# A nanobody on the surface of a SnoaL-like protein

The surface covered on the target, a SnoaL-like domain-containing protein from Actinomycetes, consisted of an alanine-rich helix, neighbouring loops and a patch of nonpolar side chains on a β-sheet. The binder was a nanobody, numbered here sequentially along its chain, as is the target.

Target sequence: MTTRTPTVLDRYIGLADRAVHEEAALQELLALFAPGATVRIGPEPVRGREAVAAFYRAHFAALADSRHYWNTTVLEDGTLRAEWAAAARTADGGLMTVAGVEHARVDADGLIADLHNTFTRPPG

Starting nanobody: QLQLVESGGGLVQAGGSLRLSCTASGSNLAMGWFRQGPGKEREFVAVIRVDGASAYYVDSVKGRFTISRDNAKNTLYLQMNSLKSEDTAVYYCAAIVDVWGWKLYWGKGTRVTVSS

Folding the sequences together gives this model.
């Protein structure tokens, strides 16, 4: 159990499982992003608040359930780093696991300005 | 590569109705509608899961628009009622086939113009 105050990256990952089922949680997750935020999980970045919202709505609509576990570190330059792993059930009933490392740059207002994921266990 | 073809757009008077369709060339996990009004960024309208269990709408269309899908025809629909001038936009069909592929597939769009 960590004694550290949760970072915005902890809040982001912690909302993911609820966002599959709850509109309020999805809205909380989207509110963590800066208006000009860039999100890169796969090969192509998604830029801007509207494009980020479109992606996450489609992403969570594609899931029936998920469970995430993660650890966070604050790097010397203030970048947030999380190693994470998840199991998920896709909307068509499939089962998958996935893991990765995420880095988040936080702006002066405390919002995620840049989020970059690298998979360490590809979805499968 | 997934292909999406929209139809059903047109010119309609305020208060009127239109039904948009989008046929997908293959299986997917979810489909939705997005729109881009003049001088605006593309915005979310509605999304529905492949199993039809959940549909979500942007607040401005709740009660007026209904999203649905017919999986036998691999076709997505948007029934738009009580149309307002602010609904004027190009409507894009979108789909996701891979939760972590980080790619939305898009149709070319169908234009809806609501005149007063």
């Amino acid at each position: 159990m960590t004694t550290r105050t949760p970072t915005v990256l902890d809040r982001y990952i912690g909302l993911a499982d609820r966002a599959v089922h709850e509109e309020a949680a999805l809205q909380e997750l989207l509110a963590l992003f800066a208006p000009g935020a860039t999100v890169r999980i796969g090969p192509e970045p998604v830029r801007g608040r509207e494009a980020v919202a479109a992606f996450y709505r489609a992403h969570f609509a594609a899931l029936a359930d998920s469970r995430h576990y993660w650890n966070t570190t604050v790097l010397e330059d203030g970048t947030l780093r999380a190693e994470w792993a998840a199991a998920a059930r896709t909307a068509d009933g499939g089962l998958m696991t996935v893991a990765g490392v995420e880095h988040a740059r936080v702006d002066a207002d405390g919002l995620i300005a840049d989020l970059h994921n690298t998979f360490t266990r590809p979805p499968g | 590569q997934l292909q999406l073809v929209e139809s059903g757009g047109g010119l309609v008077q305020a208060g009127g109705s239109l039904r948009l369709s989008c046929t997908a060339s293959g299986s997917n996990l979810a489909m939705g509608w997005f729109r881009q009004g003049p001088g605006k960024e593309r915005e979310f309208v509605a999304v529905i899961r492949v199993d039809g269990a959940s549909a979500y709408y942007v607040d401005s269309v709740k009660g007026r628009f209904t999203i649905s899908r017919d999986n036998a025809k691999n076709t997505l629909y948007l029934q738009m009622n009580s149309l307002k001038s602010e609904d004027t936009a190009v409507y894009y069909c979108a789909a996701i086939v891979d939760v972590w592929g980080w790619k939305l597939y898009w149709g070319k769009g169908t234009r809806v113009t609501v005149s007063s």

Each trial altered the working design, the best one so far, and was compared with it. All structures and shifts in binding were computed, and none was checked by experiment.

## The end of the helix

With leucine in place of the binder's Ala30, predicted binding was much weaker. The alanine had rested against Ala61, near the end of the target's helix, whereas the variant could not be placed reliably. Leucine may have been too bulky for a spot that suited a methyl group.

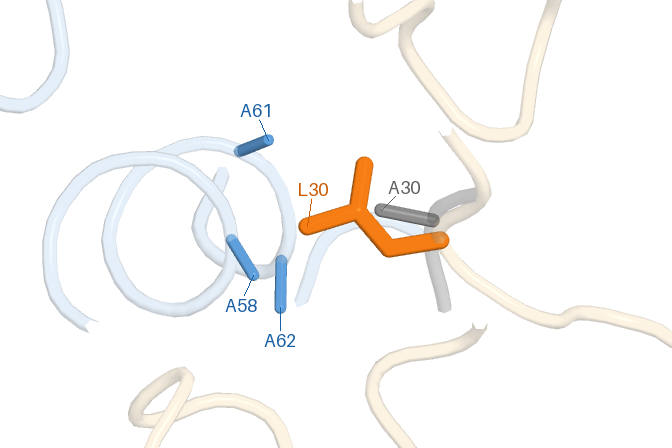
Leucine (orange) in place of Ala30 (gray), overlaid on the earlier pose, with target Ala58, Ala61 and Ala62 (blue). Only one of the repeated predictions is pictured each time, with dashes for its possible hydrogen bonds; the description keeps to bonds found in a majority of the models.

Isoleucine in place of Leu29, together with valine in place of Leu104, made the modelled interaction much weaker. Leu29 had touched the target's Ala62 and loop residue Asp92, and Leu104 the target's Ala54. Both changes preserved nonpolar character, yet no dependable pose emerged, and neither could be blamed alone.

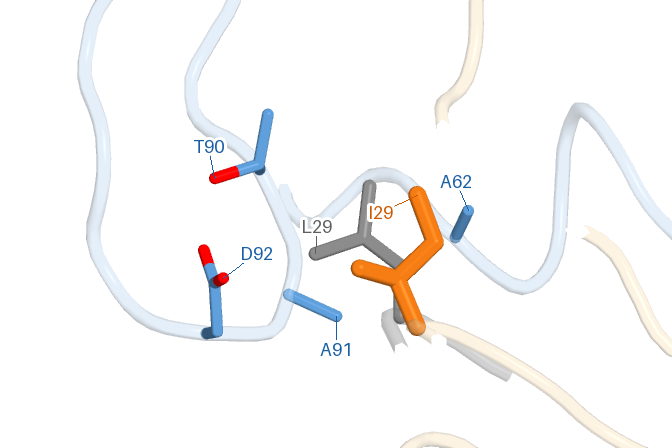
Isoleucine in place of Leu29, with target Ala62, Thr90, Ala91 and Asp92.

Lysine in place of Arg49, together with threonine in place of Trp102, made predicted binding stronger, and both entered the working design. Arg49 had lain against the target's Ala61 and Ala64. Lysine kept the former, reached Ala91 and hydrogen-bonded to the backbone of the target's Val20 and Leu63, as suits an ammonium group near carbonyl oxygens. Trp102 had covered the target's Val39, Ile41 and Phe55, of which threonine retained only Phe55.

Elsewhere, the binder's Tyr56 met the target's His21, while the binder's Phe34, Val47 and Trp100 parted from the target's Ala54, Ala61 and Trp84, respectively. The hydrogen bonds were a plausible source of the gain, but the trial did not separate the changes.

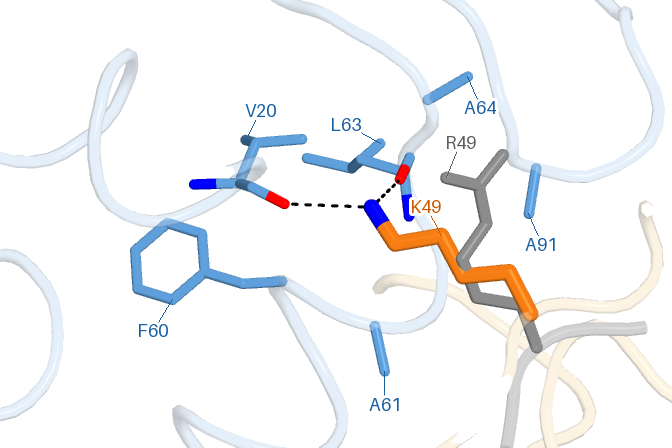
Lysine in place of Arg49, with target Val20, Ala61, Leu63, Ala64 and Ala91.

When leucine took the place of Asp98, the modelled interaction became much weaker. The aspartate had only grazed the target's Ala62, and the variant had no trustworthy pose. Direct contacts did not explain the loss; perhaps aspartate helped shape the binder's own loop.

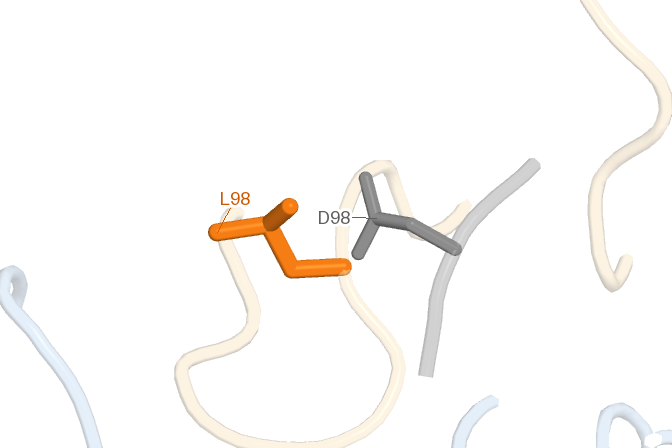
Leucine in place of Asp98, with no target residue near enough to be drawn.

## The face of the helix

Isoleucine in place of Leu104 strengthened predicted binding and was carried forward. In the working design, leucine had touched the target's Ala58; isoleucine also reached Ala54, a helical turn away. Branching closer to the backbone probably fitted this shallow alanine surface better.

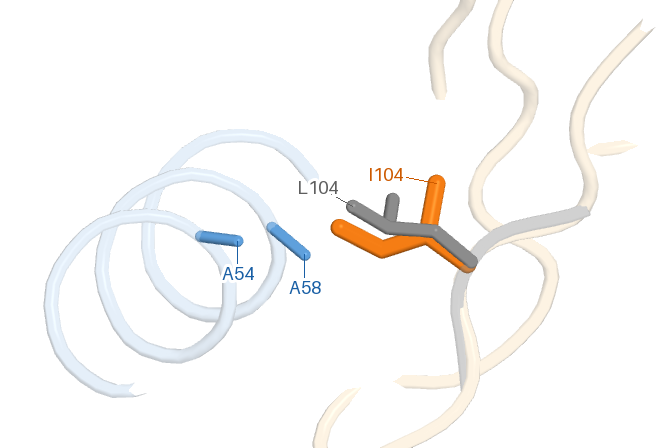
Isoleucine in place of Leu104, with target Ala54 and Ala58.

Alanine in place of Ile96 left the modelled interaction about the same and was not adopted. Either side chain reached the target's Ala58, suggesting that the extra bulk was dispensable. The binder's Phe34, Arg42 and Trp100 picked up the target's Ala54, Glu50 and Trp84, respectively, while the binder's Val99 lost touch with the target's Met96.

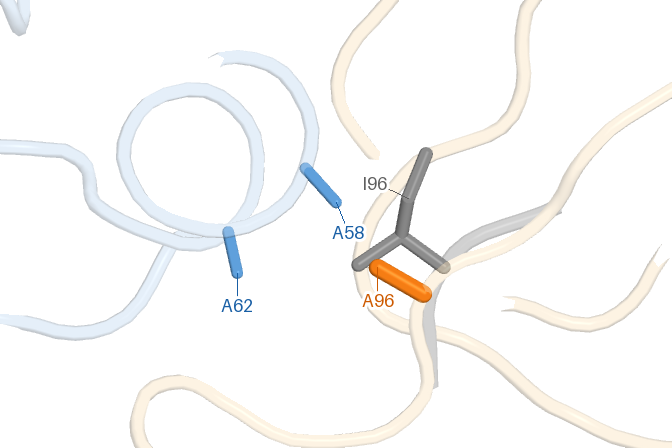
Alanine in place of Ile96, with target Ala58 and Ala62.

With methionine in place of Ile96, predicted binding was weaker. Methionine also lay against the target's Ala58, so the contacts offered no explanation. A longer, more flexible chain may have been harder to accommodate than either isoleucine or alanine.

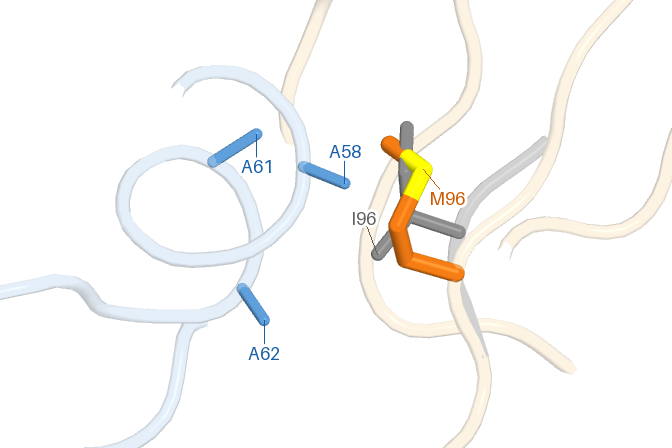
Methionine in place of Ile96, with target Ala58, Ala61 and Ala62.

The next trial put arginine in place of Thr102 and leucine in place of Ile104, and the modelled interaction got much weaker. Threonine had touched the target's Phe55, but arginine found no lasting partner; leucine still met the target's Ala54 and Ala58. The binder's Val99 lost its backbone hydrogen bond to the target's His59, although the binder's Phe34 and Trp100 regained the target's Ala54 and Trp84. A long, charged side chain probably suited the aromatic surface poorly, but leucine had already proved less favorable and may have shared the blame.

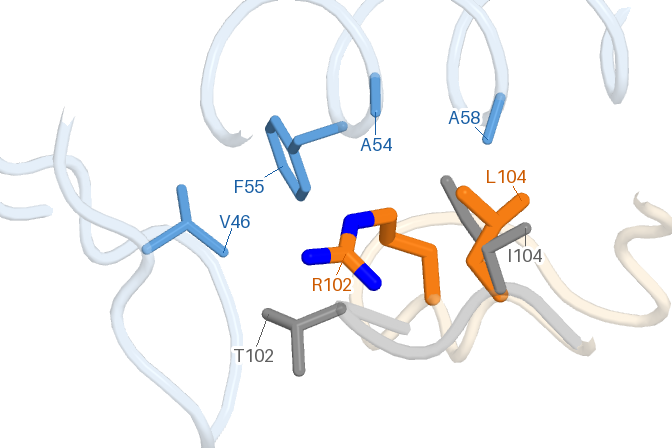
Arginine in place of Thr102 and leucine in place of Ile104, with the old binder overlaid on the new pose beside target Val46, Ala54, Phe55 and Ala58.

## Where the helix meets the loops

Valine in place of Lys49 greatly weakened predicted binding. Valine touched the target's Ala61 and Ala62, but its short hydrocarbon side chain could not reproduce the hydrogen bonds to Val20 and Leu63. The binder shifted, and its Leu29, Ala30 and Val50 left the target's Asp92, Ala61 and Ala91, respectively. Lysine thus appeared to hold this edge of the interface in position.

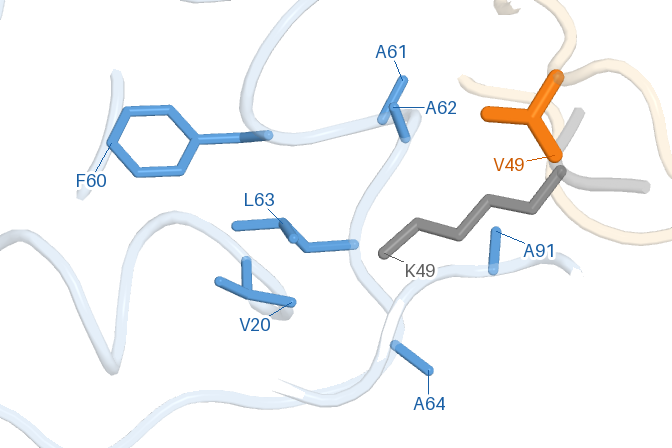
Valine in place of Lys49, with target Val20, Ala61, Ala62, Leu63 and Ala91.

Alanine in place of Lys49, combined with phenylalanine in place of Asp98, gave a much weaker modelled interaction. The variant lacked both the amine that had bonded to the target's backbone and the aspartate bordering the target's Ala62, and its placement was uncertain. Nonpolar replacements had already fared badly at each position, so either change could have contributed.

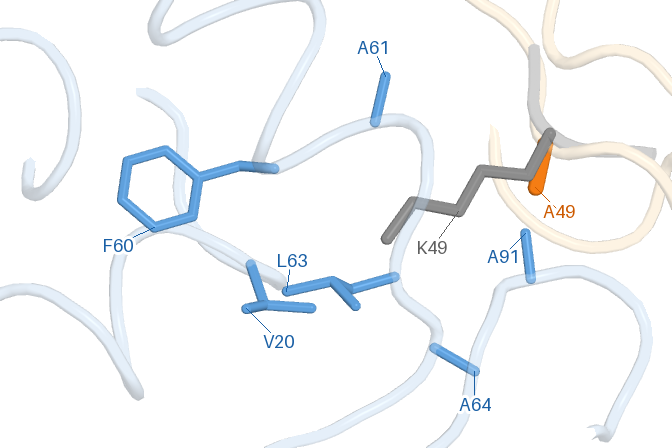
Alanine in place of Lys49, overlaid on the earlier pose, with target Val20, Ala61, Leu63 and Ala91.

With methionine in place of Leu29, predicted binding became far weaker. Leucine had bridged the target's Ala62 and Asp92, and no reliable arrangement was found for the variant. This suggested that leucine's shape mattered beyond its hydrophobicity, in keeping with the earlier paired trial containing isoleucine.

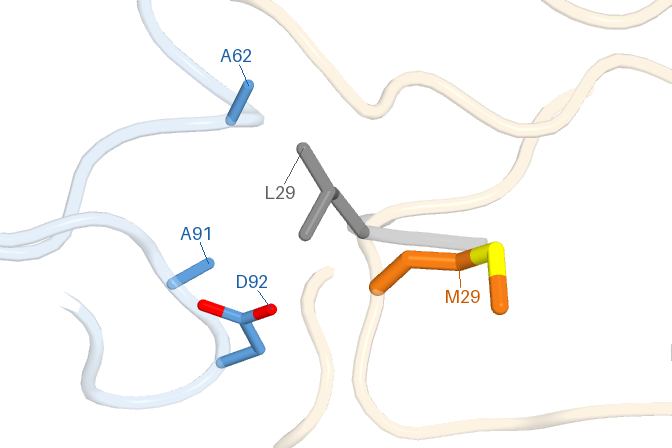
Methionine in place of Leu29, with target Ala62, Ala91 and Asp92.

Threonine in place of Val99 made the modelled interaction stronger and joined the working design. Similar in shape but bearing a hydroxyl, threonine stayed against the target's Leu63 and Met96 while giving up Ala62 and the backbone hydrogen bond to His59. The binder's Trp100 exchanged the target's Ile41 for Leu63 and Trp84, and the binder's Phe34 regained the target's Ala54. Better seating of the tryptophan may have helped, although the Trp84 and Ala54 contacts had also returned in trials that brought no gain.

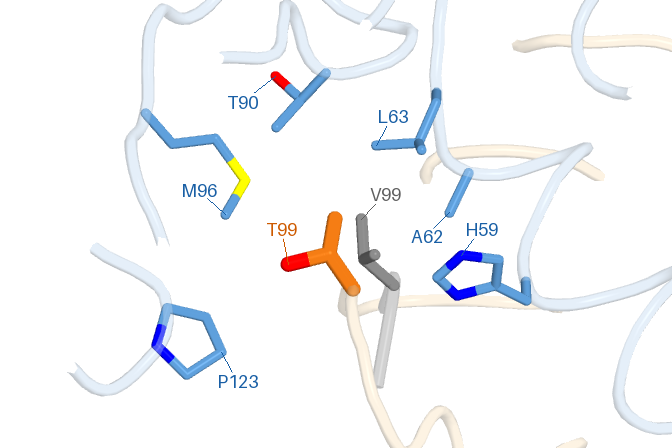
Threonine in place of Val99, with target His59, Ala62, Leu63 and Met96.

## The helix flanks and the sheet

When tyrosine took the place of Val47, predicted binding was weaker. Valine had scarcely reached the target's Ala61, whereas tyrosine lay against both Arg57 and Ala61 on the helix. The added contact did not explain the result; the ring may have crowded a closely fitted region.

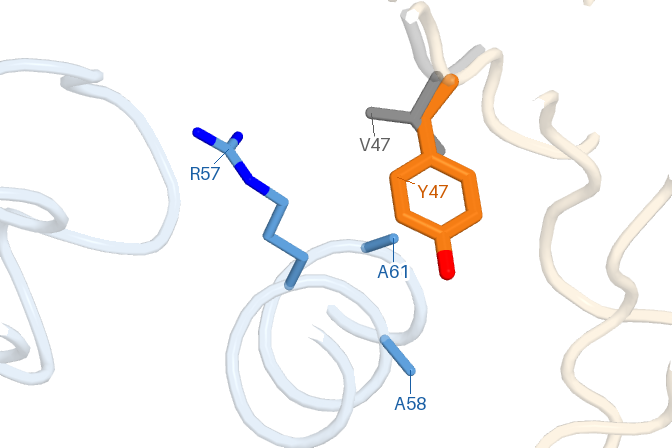
Tyrosine in place of Val47, with target Arg57, Ala58 and Ala61.

Glycine in place of Trp100 left the modelled interaction far weaker. The indole had nestled among the target's His59, Leu63 and Pro123 and its strand residues Trp84, Ala86, Ala88, Met96, Val98 and Phe119. Glycine held no persistent contact. The binder's Thr99 traded the target's Leu63 for Thr90, while the binder's Thr102 met the target's Phe55 and the binder's Phe34 left the helix. Emptying a largely hydrophobic pocket was the likely cause.

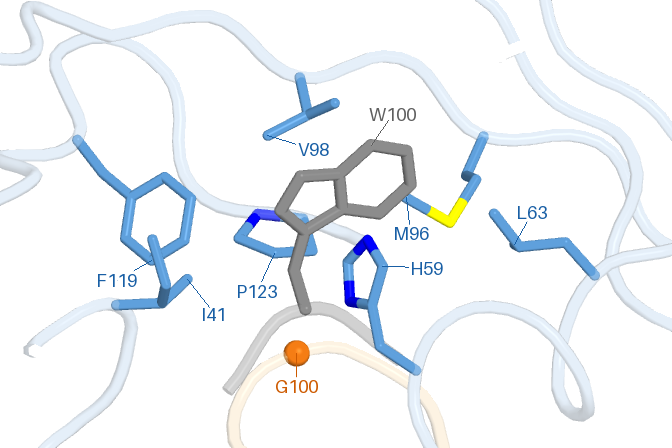
Glycine in place of Trp100, with target His59, Leu63, Met96, Val98, Phe119 and Pro123.

Leucine in place of Ile104, this time alone, weakened predicted binding. Both isomers touched the target's Ala54 and Ala58, and the binder's Thr99 gained the target's Thr90, so no lost contact accounted for it. The result agreed with the earlier preference for isoleucine, presumably a matter of shape.

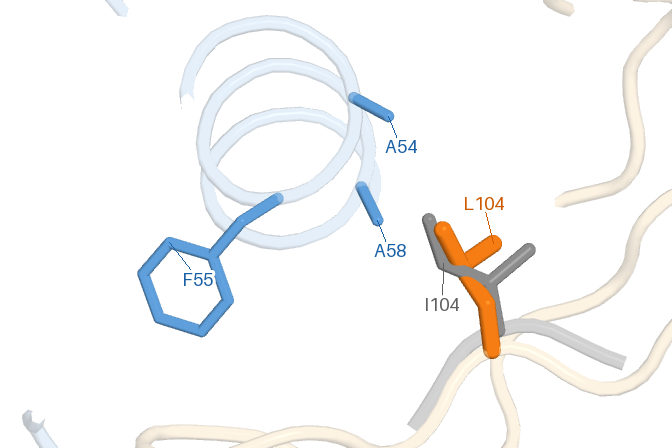
Leucine in place of Ile104, with target Ala54, Phe55 and Ala58.

With glutamate in place of Trp100 and leucine in place of Ile104, the modelled interaction got much weaker. Glutamate merely brushed the target's Pro123, while leucine kept the target's Ala54 and Ala58. The binder's Phe34 and Thr99 lost the target's Ala54 and Leu63, respectively. A carboxylate is costly to bury among nonpolar groups, and the vacated pocket probably added to the penalty seen for leucine alone.

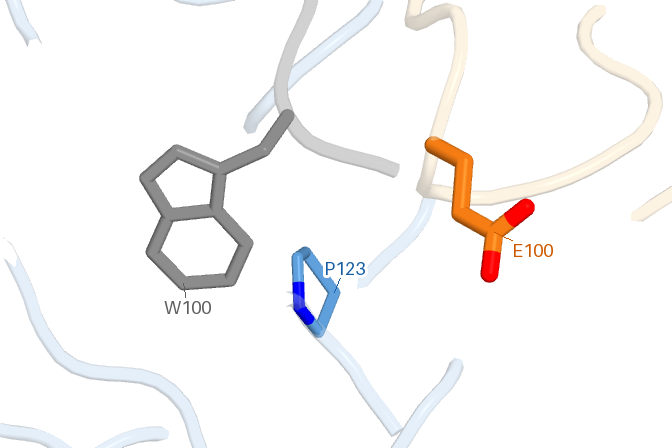
Glutamate in place of Trp100, with the old binder overlaid on the new pose beside target Pro123.

## The interface as a whole

The best design carried lysine in place of Arg49, threonine in place of both Val99 and Trp102, and isoleucine in place of Leu104. Its predicted binding was much stronger than that of the starting nanobody, and its interface was modelled with confidence.

Final nanobody: QLQLVESGGGLVQAGGSLRLSCTASGSNLAMGWFRQGPGKEREFVAVIKVDGASAYYVDSVKGRFTISRDNAKNTLYLQMNSLKSEDTAVYYCAAIVDTWGTKIYWGKGTRVTVSS

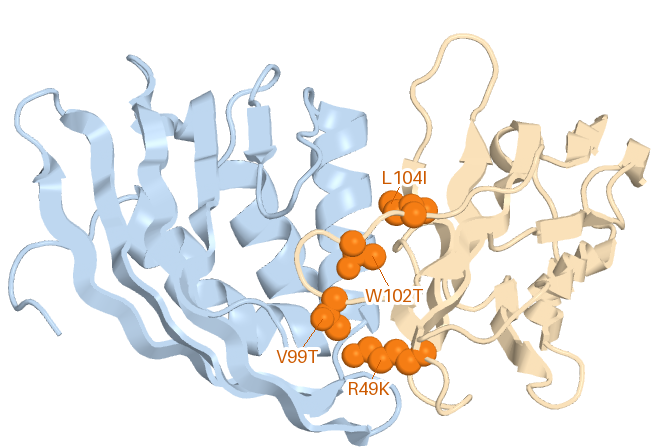
The final complex, with the target pale blue, the binder pale orange and side chains that differ from the start as orange spheres.

The predictions favored a binder with a large aromatic side chain, Trp100, in the target's nonpolar pocket, and a long hydrogen-bond donor, Lys49, reaching the backbone of the target's Val20 and Leu63. Around these, they favored compact Thr99 beside the pocket and closely fitted Leu29, Ala30 and Ile104 along the target's helix. Binder position 96 accepted isoleucine or alanine, and threonine served at 102 without a steady contact in the final model. The binder's Arg42 formed a salt bridge with the target's Glu50, though no trial tested its worth.

The predictions disfavored removing the pocket-filling ring, putting short nonpolar residues at binder position 49, replacing Asp98 with a hydrophobic residue, and placing longer or bulkier side chains at 30, 47 or 96. Arginine at 102 was suspect but never tested alone. At 29 and 104, even an exchange between similar nonpolar side chains weakened predicted binding.